The target is Esterase FUS5, from Apioideae.

Target sequence: MKKSKVLCLHGGTSSAAHFKEQLQIWPSNVLEEMDLVFLDGPFLIDNIKVPTFRWYDTQDATKLDSTFNQSIAYIEETMAKLGPFDGVLGFSQGACIAAALPGMQAQH

Starting binder sequence: MSKVEELMKKYGGENGNNFVLYVIHKKYPVIVKVKSEEALIKALEIFAKLVESEDDDEDVEELIKELRELSDQ

This is the structural model for those sequences.
Amino acid sequence: MKKSKVLCLHGGTSSAAHFKEQLQIWPSNVLEEMDLVFLDGPFLIDNIKVPTFRWYDTQDATKLDSTFNQSIAYIEETMAKLGPFDGVLGFSQGACIAAALPGMQAQH
Amino acid sequence: MSKVEELMKKYGGENGNNFVLYVIHKKYPVIVKVKSEEALIKALEIFAKLVESEDDDEDVEELIKELRELSDQ
């Protein structure tokens, strides 16, 4: 019996811990049957109460493409280290990252 | 408009409340965008069946079709 292994990418101004809490509220056993790996984005925003992160910079348009590409590289490296994965689940900003992964892999 | 801005328009949007499930599959890679918790749970249930299937299982194509039909729900 194979367990699904899924990389989980949080939304903007959020965290791995927050996304895990977000999904745990759902009344469904399907997530309990999965091996979920929650990843913090590489760019720290705020660490006053709890750390929050982003995958790409939406506040400074001159940095949008570079921060996005840095996150893709980071995710690809993470998947190589912790893989193999059966899927990637993203929310909001993380959904945009997840949607980019097939295109980046095709270019390689 | 940059490539990232185009992806944000299609998948992240200004409201930003979408989920995307990227199904990594040798033959049938799929991106499923869903707008609700209910649709995501259905997509994950189909995804779990797909992962439990053997690669040569006859059901794989039907499961992929079901995933694609959930998109935008």

All structures and binding effects described here are computed predictions; none has been measured.

## Trial 1: Positions 5 and 48

Changing the binder's glutamate 5 to aspartate and alanine 48 to leucine leaves predicted binding essentially unchanged. In the first helix, the shorter Asp5 nearly loses contact with target Leu64. In the second, Ala48 only grazes target Ser4 and Met34, whereas leucine reaches target Glu33. The starting design remains the best so far.

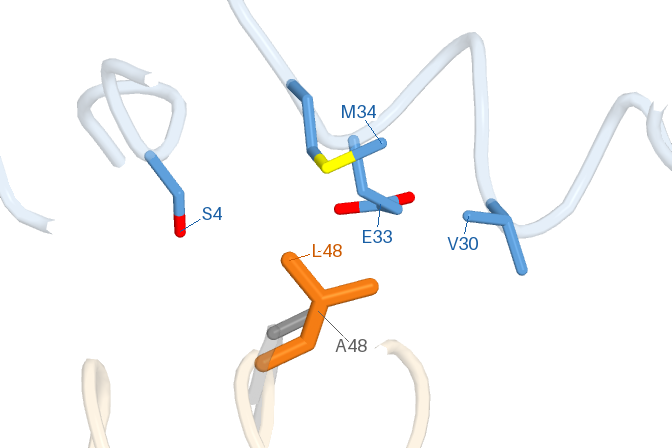
Alanine 48 to leucine, with the old side chain in gray, the new one in orange, and target Ser4, Val30, Glu33 and Met34 in blue. In every panel, a dashed line is a polar contact in that particular model; only those that persist from model to model count as bonds in the text.

## Trial 2: Positions 24 and 48

Isoleucine 24 to asparagine, with alanine 48 to isoleucine, makes no appreciable predicted difference. Loop residue 24 gives up packing against target Phe85 and Gly87 for a hydrogen bond to the Phe85 backbone, while keeping its main-chain bond to target Asp86. Binder Ile48 settles against target Val30, Glu33 and Met34. Neither mutation is kept.

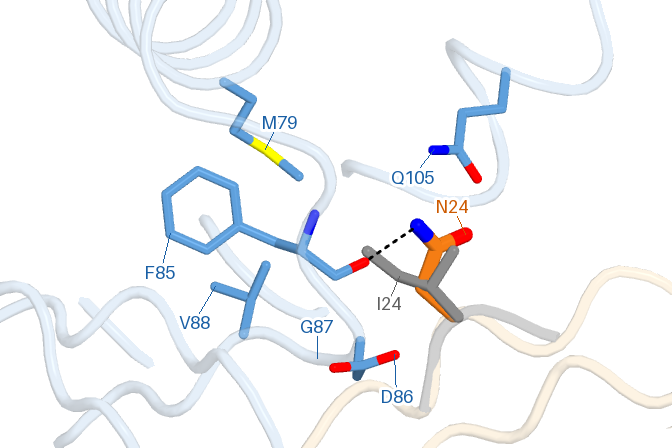
Isoleucine 24 to asparagine, beside target Phe85, Asp86 and Gly87.

## Trial 3: Positions 8 and 31

With methionine 8 to glutamate and isoleucine 31 to leucine, predicted binding holds steady. Binder Glu8 loses target Leu64, but still lies against Tyr56 and Cys96 and adds a hydrogen bond to the tyrosine, which may compensate. On the binder's second strand, leucine covers target Ala99 and Pro102 just as isoleucine does.

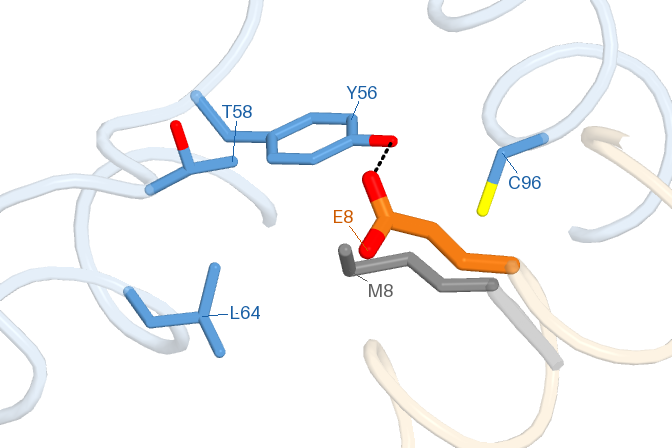
Methionine 8 to glutamate, among target Tyr56, Thr58, Leu64 and Cys96.

## Trial 4: Positions 19 and 45

Phenylalanine 19 to asparagine and glutamate 45 to proline bring a large predicted loss. Beforehand, the binder's Phe19, on its first strand, sits among target Phe19, Trp26, Leu89 and Phe91, and its Glu45 rests on target Val30. The variant cannot be placed reliably, so its contacts are unknown. Asparagine probably suits that hydrophobic patch poorly, and proline may disrupt the second helix; either could be responsible.

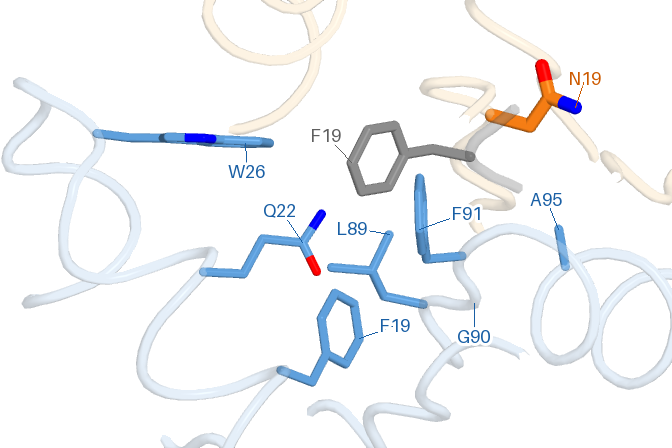
Phenylalanine 19 to asparagine, laid onto the earlier design's pose near target Phe19, Trp26, Leu89 and Phe91.

## Trial 5: Positions 21 and 22

Leucine 21 to isoleucine and tyrosine 22 to arginine, both on the first strand, are together predicted to be neutral. Binder residue 21 stays peripheral. Arg22 keeps the backbone pairing with target Val88 and the contact with Leu101, but loses the tyrosine's packing against Val88 and Pro102 and its hydrogen bond to Gln105. New bonds to the target backbone at Ala98, Ala99 and Leu101 plausibly make up the difference.

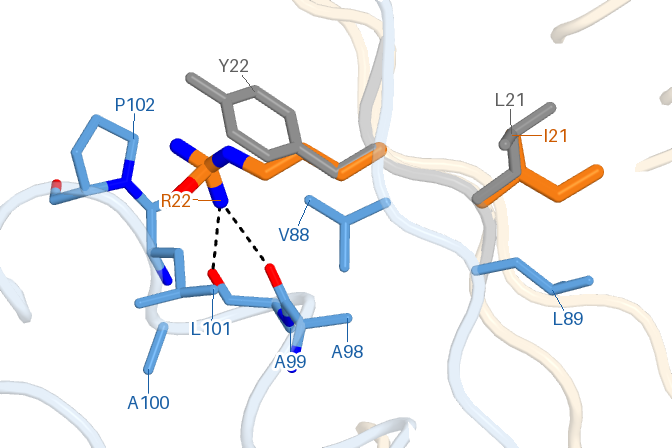
Tyrosine 22 to arginine and leucine 21 to isoleucine, with target Val88, Leu89 and Ala98 through Pro102.

## Trial 6: Positions 37 and 44

After glutamate 37 to asparagine and leucine 44 to phenylalanine, predicted binding is about the same. Binder Asn37 largely withdraws from target Trp26. Further along the second helix, Phe44 keeps target Met34 and exchanges Val30 for Val6, Trp26 and Leu89. This hydrophobic surface appears to have room for a ring, though the pair offers no net benefit.

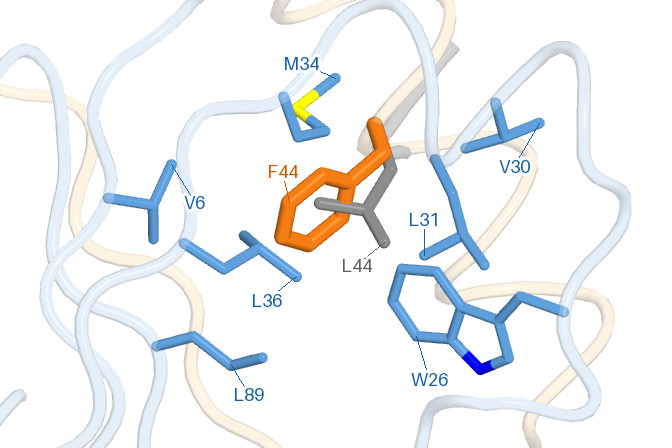
Leucine 44 to phenylalanine, facing target Val6, Trp26, Val30, Met34 and Leu89.

## Trial 7: Positions 24 and 53

Isoleucine 24 to lysine and serine 53 to glutamate yield neither a predicted gain nor a loss. The lysine leaves target Phe85, Asp86 and Gly87 to lean on Met79, yet the main-chain bond to Asp86 survives. Binder residue 53, in a loop, makes no lasting target contact in either form.

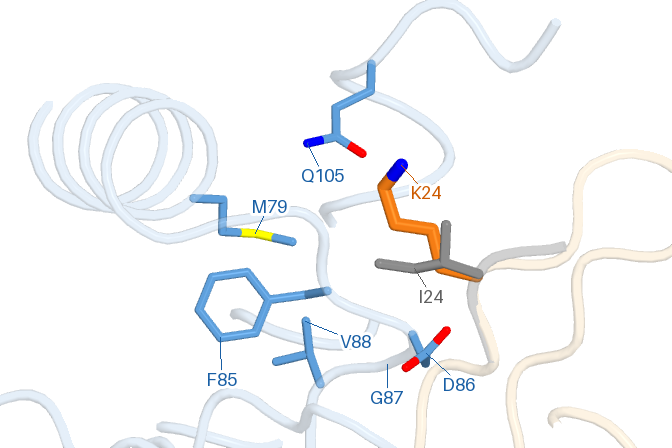
Isoleucine 24 to lysine, near target Met79, Phe85 and Asp86.

## Trial 8: Positions 8 and 23

Methionine 8 to glutamate returns, now with valine 23 to isoleucine, and predicted binding is unchanged. Binder Glu8 again trades contact with target Leu64 for a hydrogen bond to Tyr56. Strand residue 23 only brushes target Asp86, with or without the extra carbon. The starting design is still the best so far.

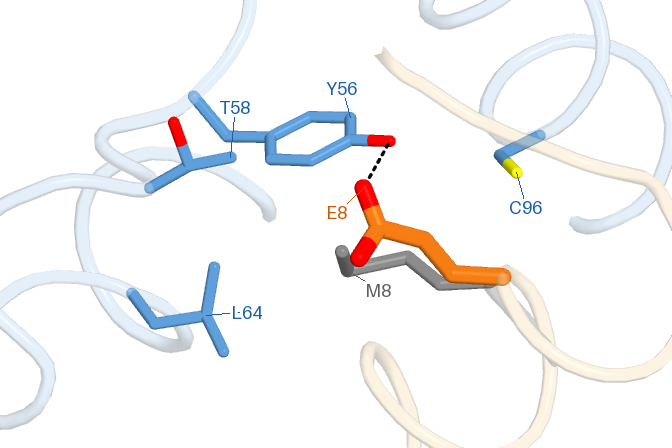
Methionine 8 to glutamate, shown with target Tyr56, Thr58, Leu64 and Cys96.

## Trial 9: Positions 18 and 19

Asparagine 18 to glycine and phenylalanine 19 to tryptophan produce a predicted gain. The larger ring retains target Phe19, Trp26, Leu89 and Phe91 and also reaches Leu23. Binder Gly18 preserves the backbone bond to target Ser92, and its neighbor Asn17 now meets target Phe91. Fuller coverage of the patch may help, as may a more pliable loop, but the effects cannot be separated. Both mutations are carried forward.

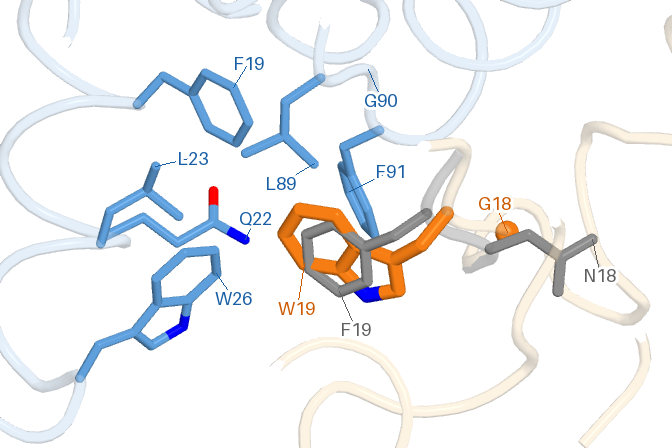
Phenylalanine 19 to tryptophan and asparagine 18 to glycine, with target Phe19, Leu23, Trp26, Leu89 and Phe91.

## Trial 10: Positions 11 and 48

Tyrosine 11 to phenylalanine and alanine 48 to glutamine leave predicted binding level with the best design so far. Binder residue 11 contacts target Cys96 and Ala99 either way, suggesting that its hydroxyl is dispensable. Gln48 stays against target Glu33 and adds hydrogen bonds to Ser4 and the Lys2 backbone, which may merely replace bonds to water.

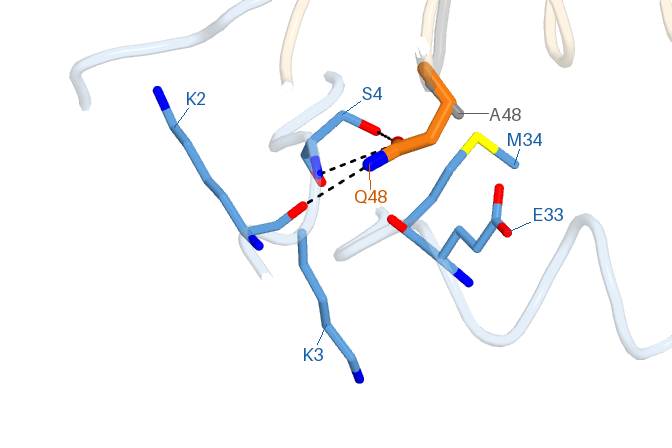
Alanine 48 to glutamine, beside target Lys2, Ser4 and Glu33.

## Trial 11: Positions 24 and 40

With isoleucine 24 to valine and leucine 40 to tyrosine, predicted binding is greatly reduced. Binder Val24 loses target Phe85, while Tyr40 still meets target Trp26 and Leu89. Nearby, binder Trp19 loses target Leu89 and binder Ile41 loses target Trp26. Since position 24 tolerates more drastic changes, the likelier cause is the bulky, hydroxyl-bearing tyrosine disturbing this hydrophobic cluster. The pair is discarded.

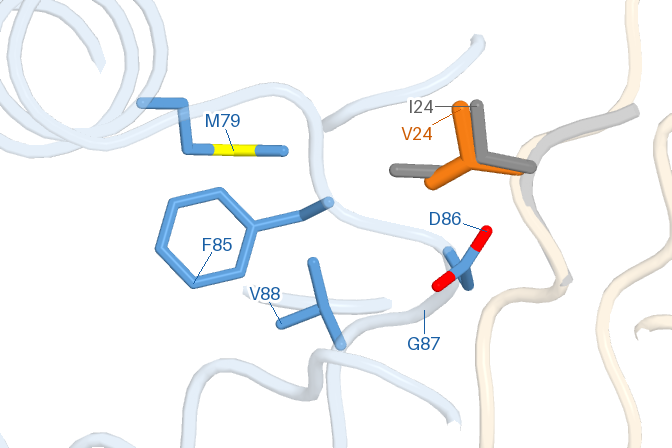
Isoleucine 24 to valine, next to target Phe85, Asp86 and Gly87.

## Trial 12: Positions 12 and 52

Glycine 12 to leucine, together with glutamate 52 to lysine, improves predicted binding. In the loop after the first helix, leucine rests against target Ser92 and Cys96, which glycine hardly reaches. In the second helix, Glu52 holds a negative charge near target Glu33, and lysine turns that likely repulsion into a salt bridge. Either or both could account for the predicted gain, and both join the best design so far.

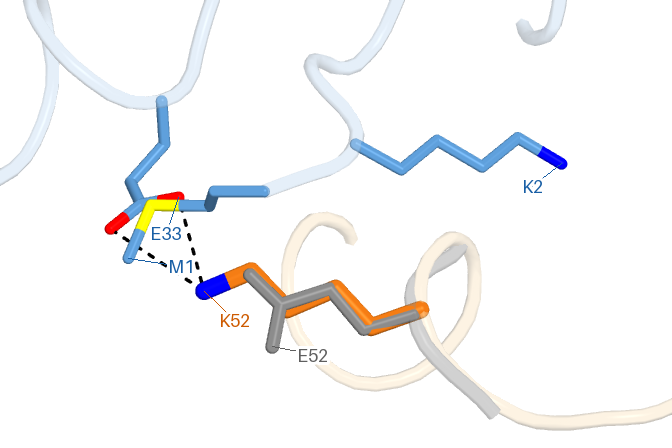
Glutamate 52 to lysine, with target Met1, Lys2 and Glu33.

## Trial 13: Positions 31 and 48

Isoleucine 31 to leucine and alanine 48 to isoleucine have no clear predicted effect. Binder Leu31 keeps target Ala99 and Pro102. Ile48 extends from target Glu33 to Val30 and Met34, but binder Phe47 loses Met34, so packing may simply be redistributed between neighbors.

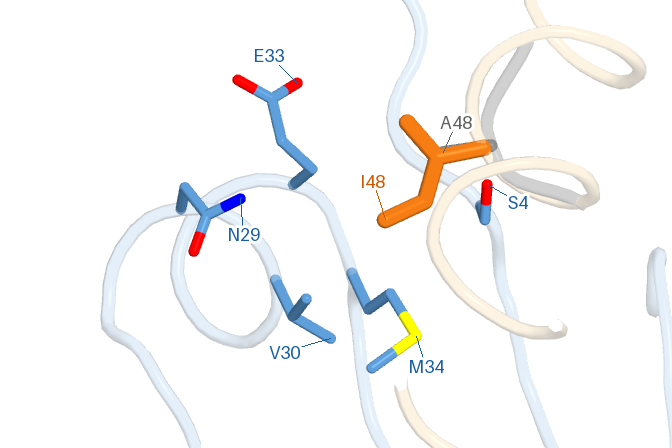
Alanine 48 to isoleucine, facing target Val30, Glu33 and Met34.

## Trial 14: Positions 3 and 19

Lysine 3 to phenylalanine and tryptophan 19 to valine leave predicted binding much as it was. Binder Phe3 just skims target Phe68 and Met104, where lysine makes no stable contact. Val19 keeps target Phe91 but loses the target's Phe19, Leu23 and Leu89. The contacts do not explain why this costs so little, and the result cautions against crediting tryptophan alone for trial 9.

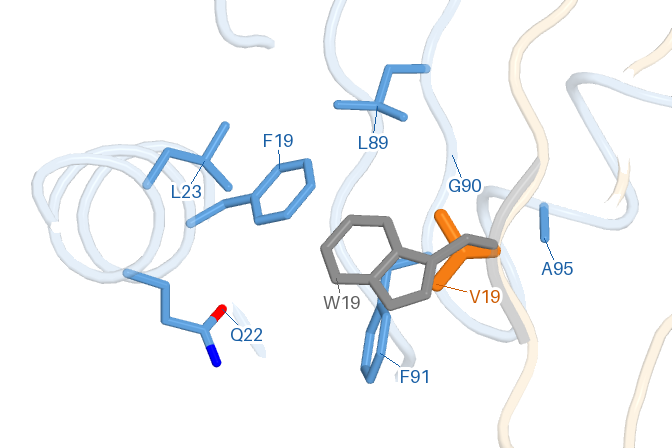
Tryptophan 19 to valine, among target Phe19, Leu23, Leu89 and Phe91.

## Trial 15: Positions 14 and 48

Pairing glutamate 14 to proline with alanine 48 to isoleucine does not shift predicted binding appreciably. Binder loop residue 14 has no persistent target contact before or after. Ile48 again picks up target Val30 and Met34 while binder Phe47 lets go of Met34. The design from trial 12 stays in place.

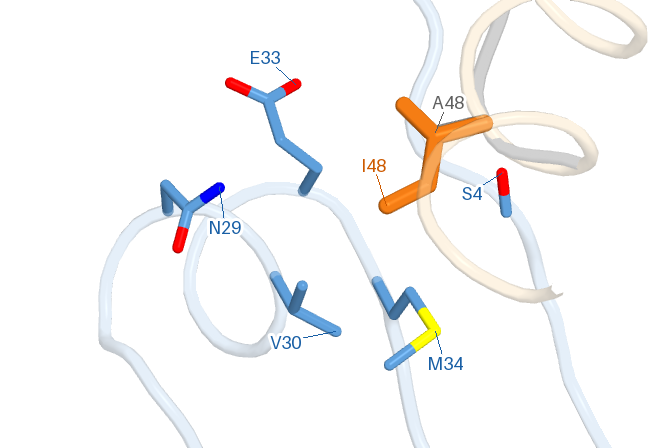
Alanine 48 to isoleucine, near target Asn29, Val30, Glu33 and Met34.

## Trial 16: Positions 37 and 40

Glutamate 37 to lysine and leucine 40 to aspartate cause a large predicted loss. Binder residue 37 gives up its hydrogen bond to target Trp26 and only grazes Ile25. Asp40 loses both target Trp26 and Leu89, and binder Ile41 also parts from Trp26. A short, charged side chain is probably a poor match for this nonpolar surface. That fits trial 11, although neither trial changes position 40 alone.

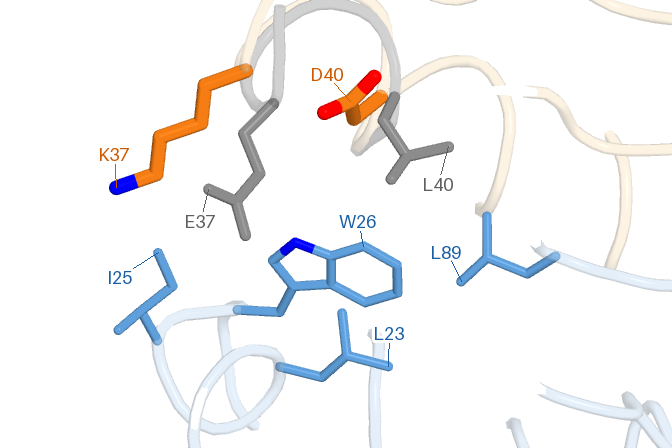
Glutamate 37 to lysine and leucine 40 to aspartate, with target Leu23, Ile25, Trp26 and Leu89.

## Trial 17: Positions 18 and 24

Reverting glycine 18 to asparagine while changing isoleucine 24 to methionine is predicted to be neutral. Binder Asn18 makes the same backbone bond to target Ser92, suggesting that glycine is not essential there. Met24 retains the isoleucine's contacts and adds target Met79, with no evident benefit.

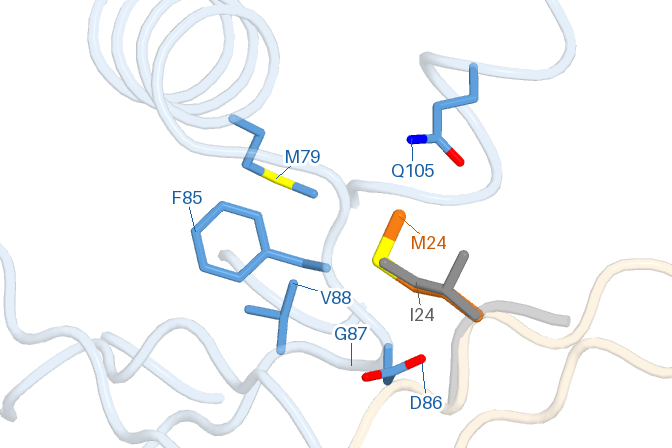
Isoleucine 24 to methionine, beside target Met79, Phe85, Asp86 and Gly87.

## Trial 18: Positions 2 and 7

Serine 2 to lysine and leucine 7 to serine reduce predicted binding. Binder residue 2 loses its hydrogen bond to target Asp65, and the small, polar Ser7 no longer reaches target Phe68. Binder Val4 also loses target Leu64, and binder Leu12 loses target Ser92 and Cys96, suggesting a looser fit along the first helix. Neither mutation is kept.

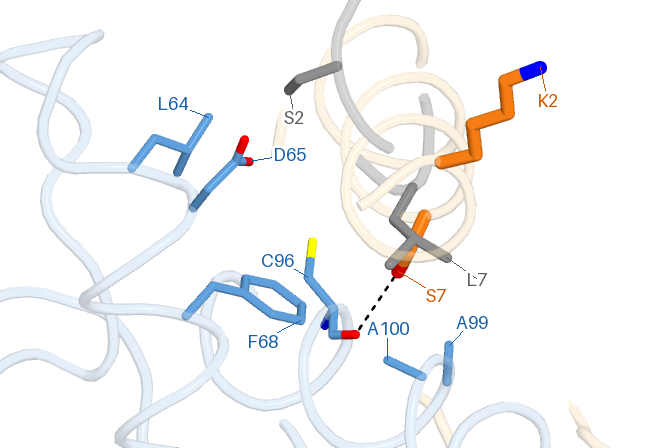
Leucine 7 to serine and serine 2 to lysine, near target Leu64, Asp65 and Phe68.

## The final design and what the target wants

The best design overall comes from trial 12 and shows a large predicted gain over the start. It carries glycine 12 to leucine, asparagine 18 to glycine, phenylalanine 19 to tryptophan and glutamate 52 to lysine.

Final binder sequence: MSKVEELMKKYLGENGNGWVLYVIHKKYPVIVKVKSEEALIKALEIFAKLVKSEDDDEDVEELIKELRELSDQ

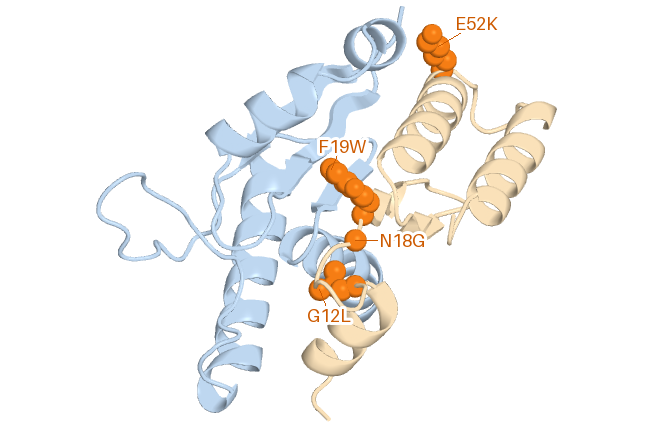
The final complex, with the target in pale blue, the binder in pale orange and side chains that differ from the start as orange spheres.

The predictions favor a binder whose backbone at positions 18, 20, 22 and 24 pairs with target Ser92, Gly90, Val88 and Asp86, flanked by hydrophobic side chains. On one side, they favor leucine at 40 against target Trp26 and Leu89, with nonpolar residues at 19, 44 and 47, and lysine at 52 opposite target Glu33. Tryptophan at 19 accompanies a predicted gain, though valine is tolerated. On the other side, they favor serine at 2 by target Asp65, leucine at 7 on target Phe68 and leucine at 12 against target Ser92 and Cys96. Because the mutations come in pairs, these individual preferences are inferences.

Binder positions 8, 22 and 24 can accept polar replacements, and enlarging residue 48 brings no predicted benefit. The predictions argue against aspartate or tyrosine at 40, small polar residues at 7 or 19, and proline within the second helix.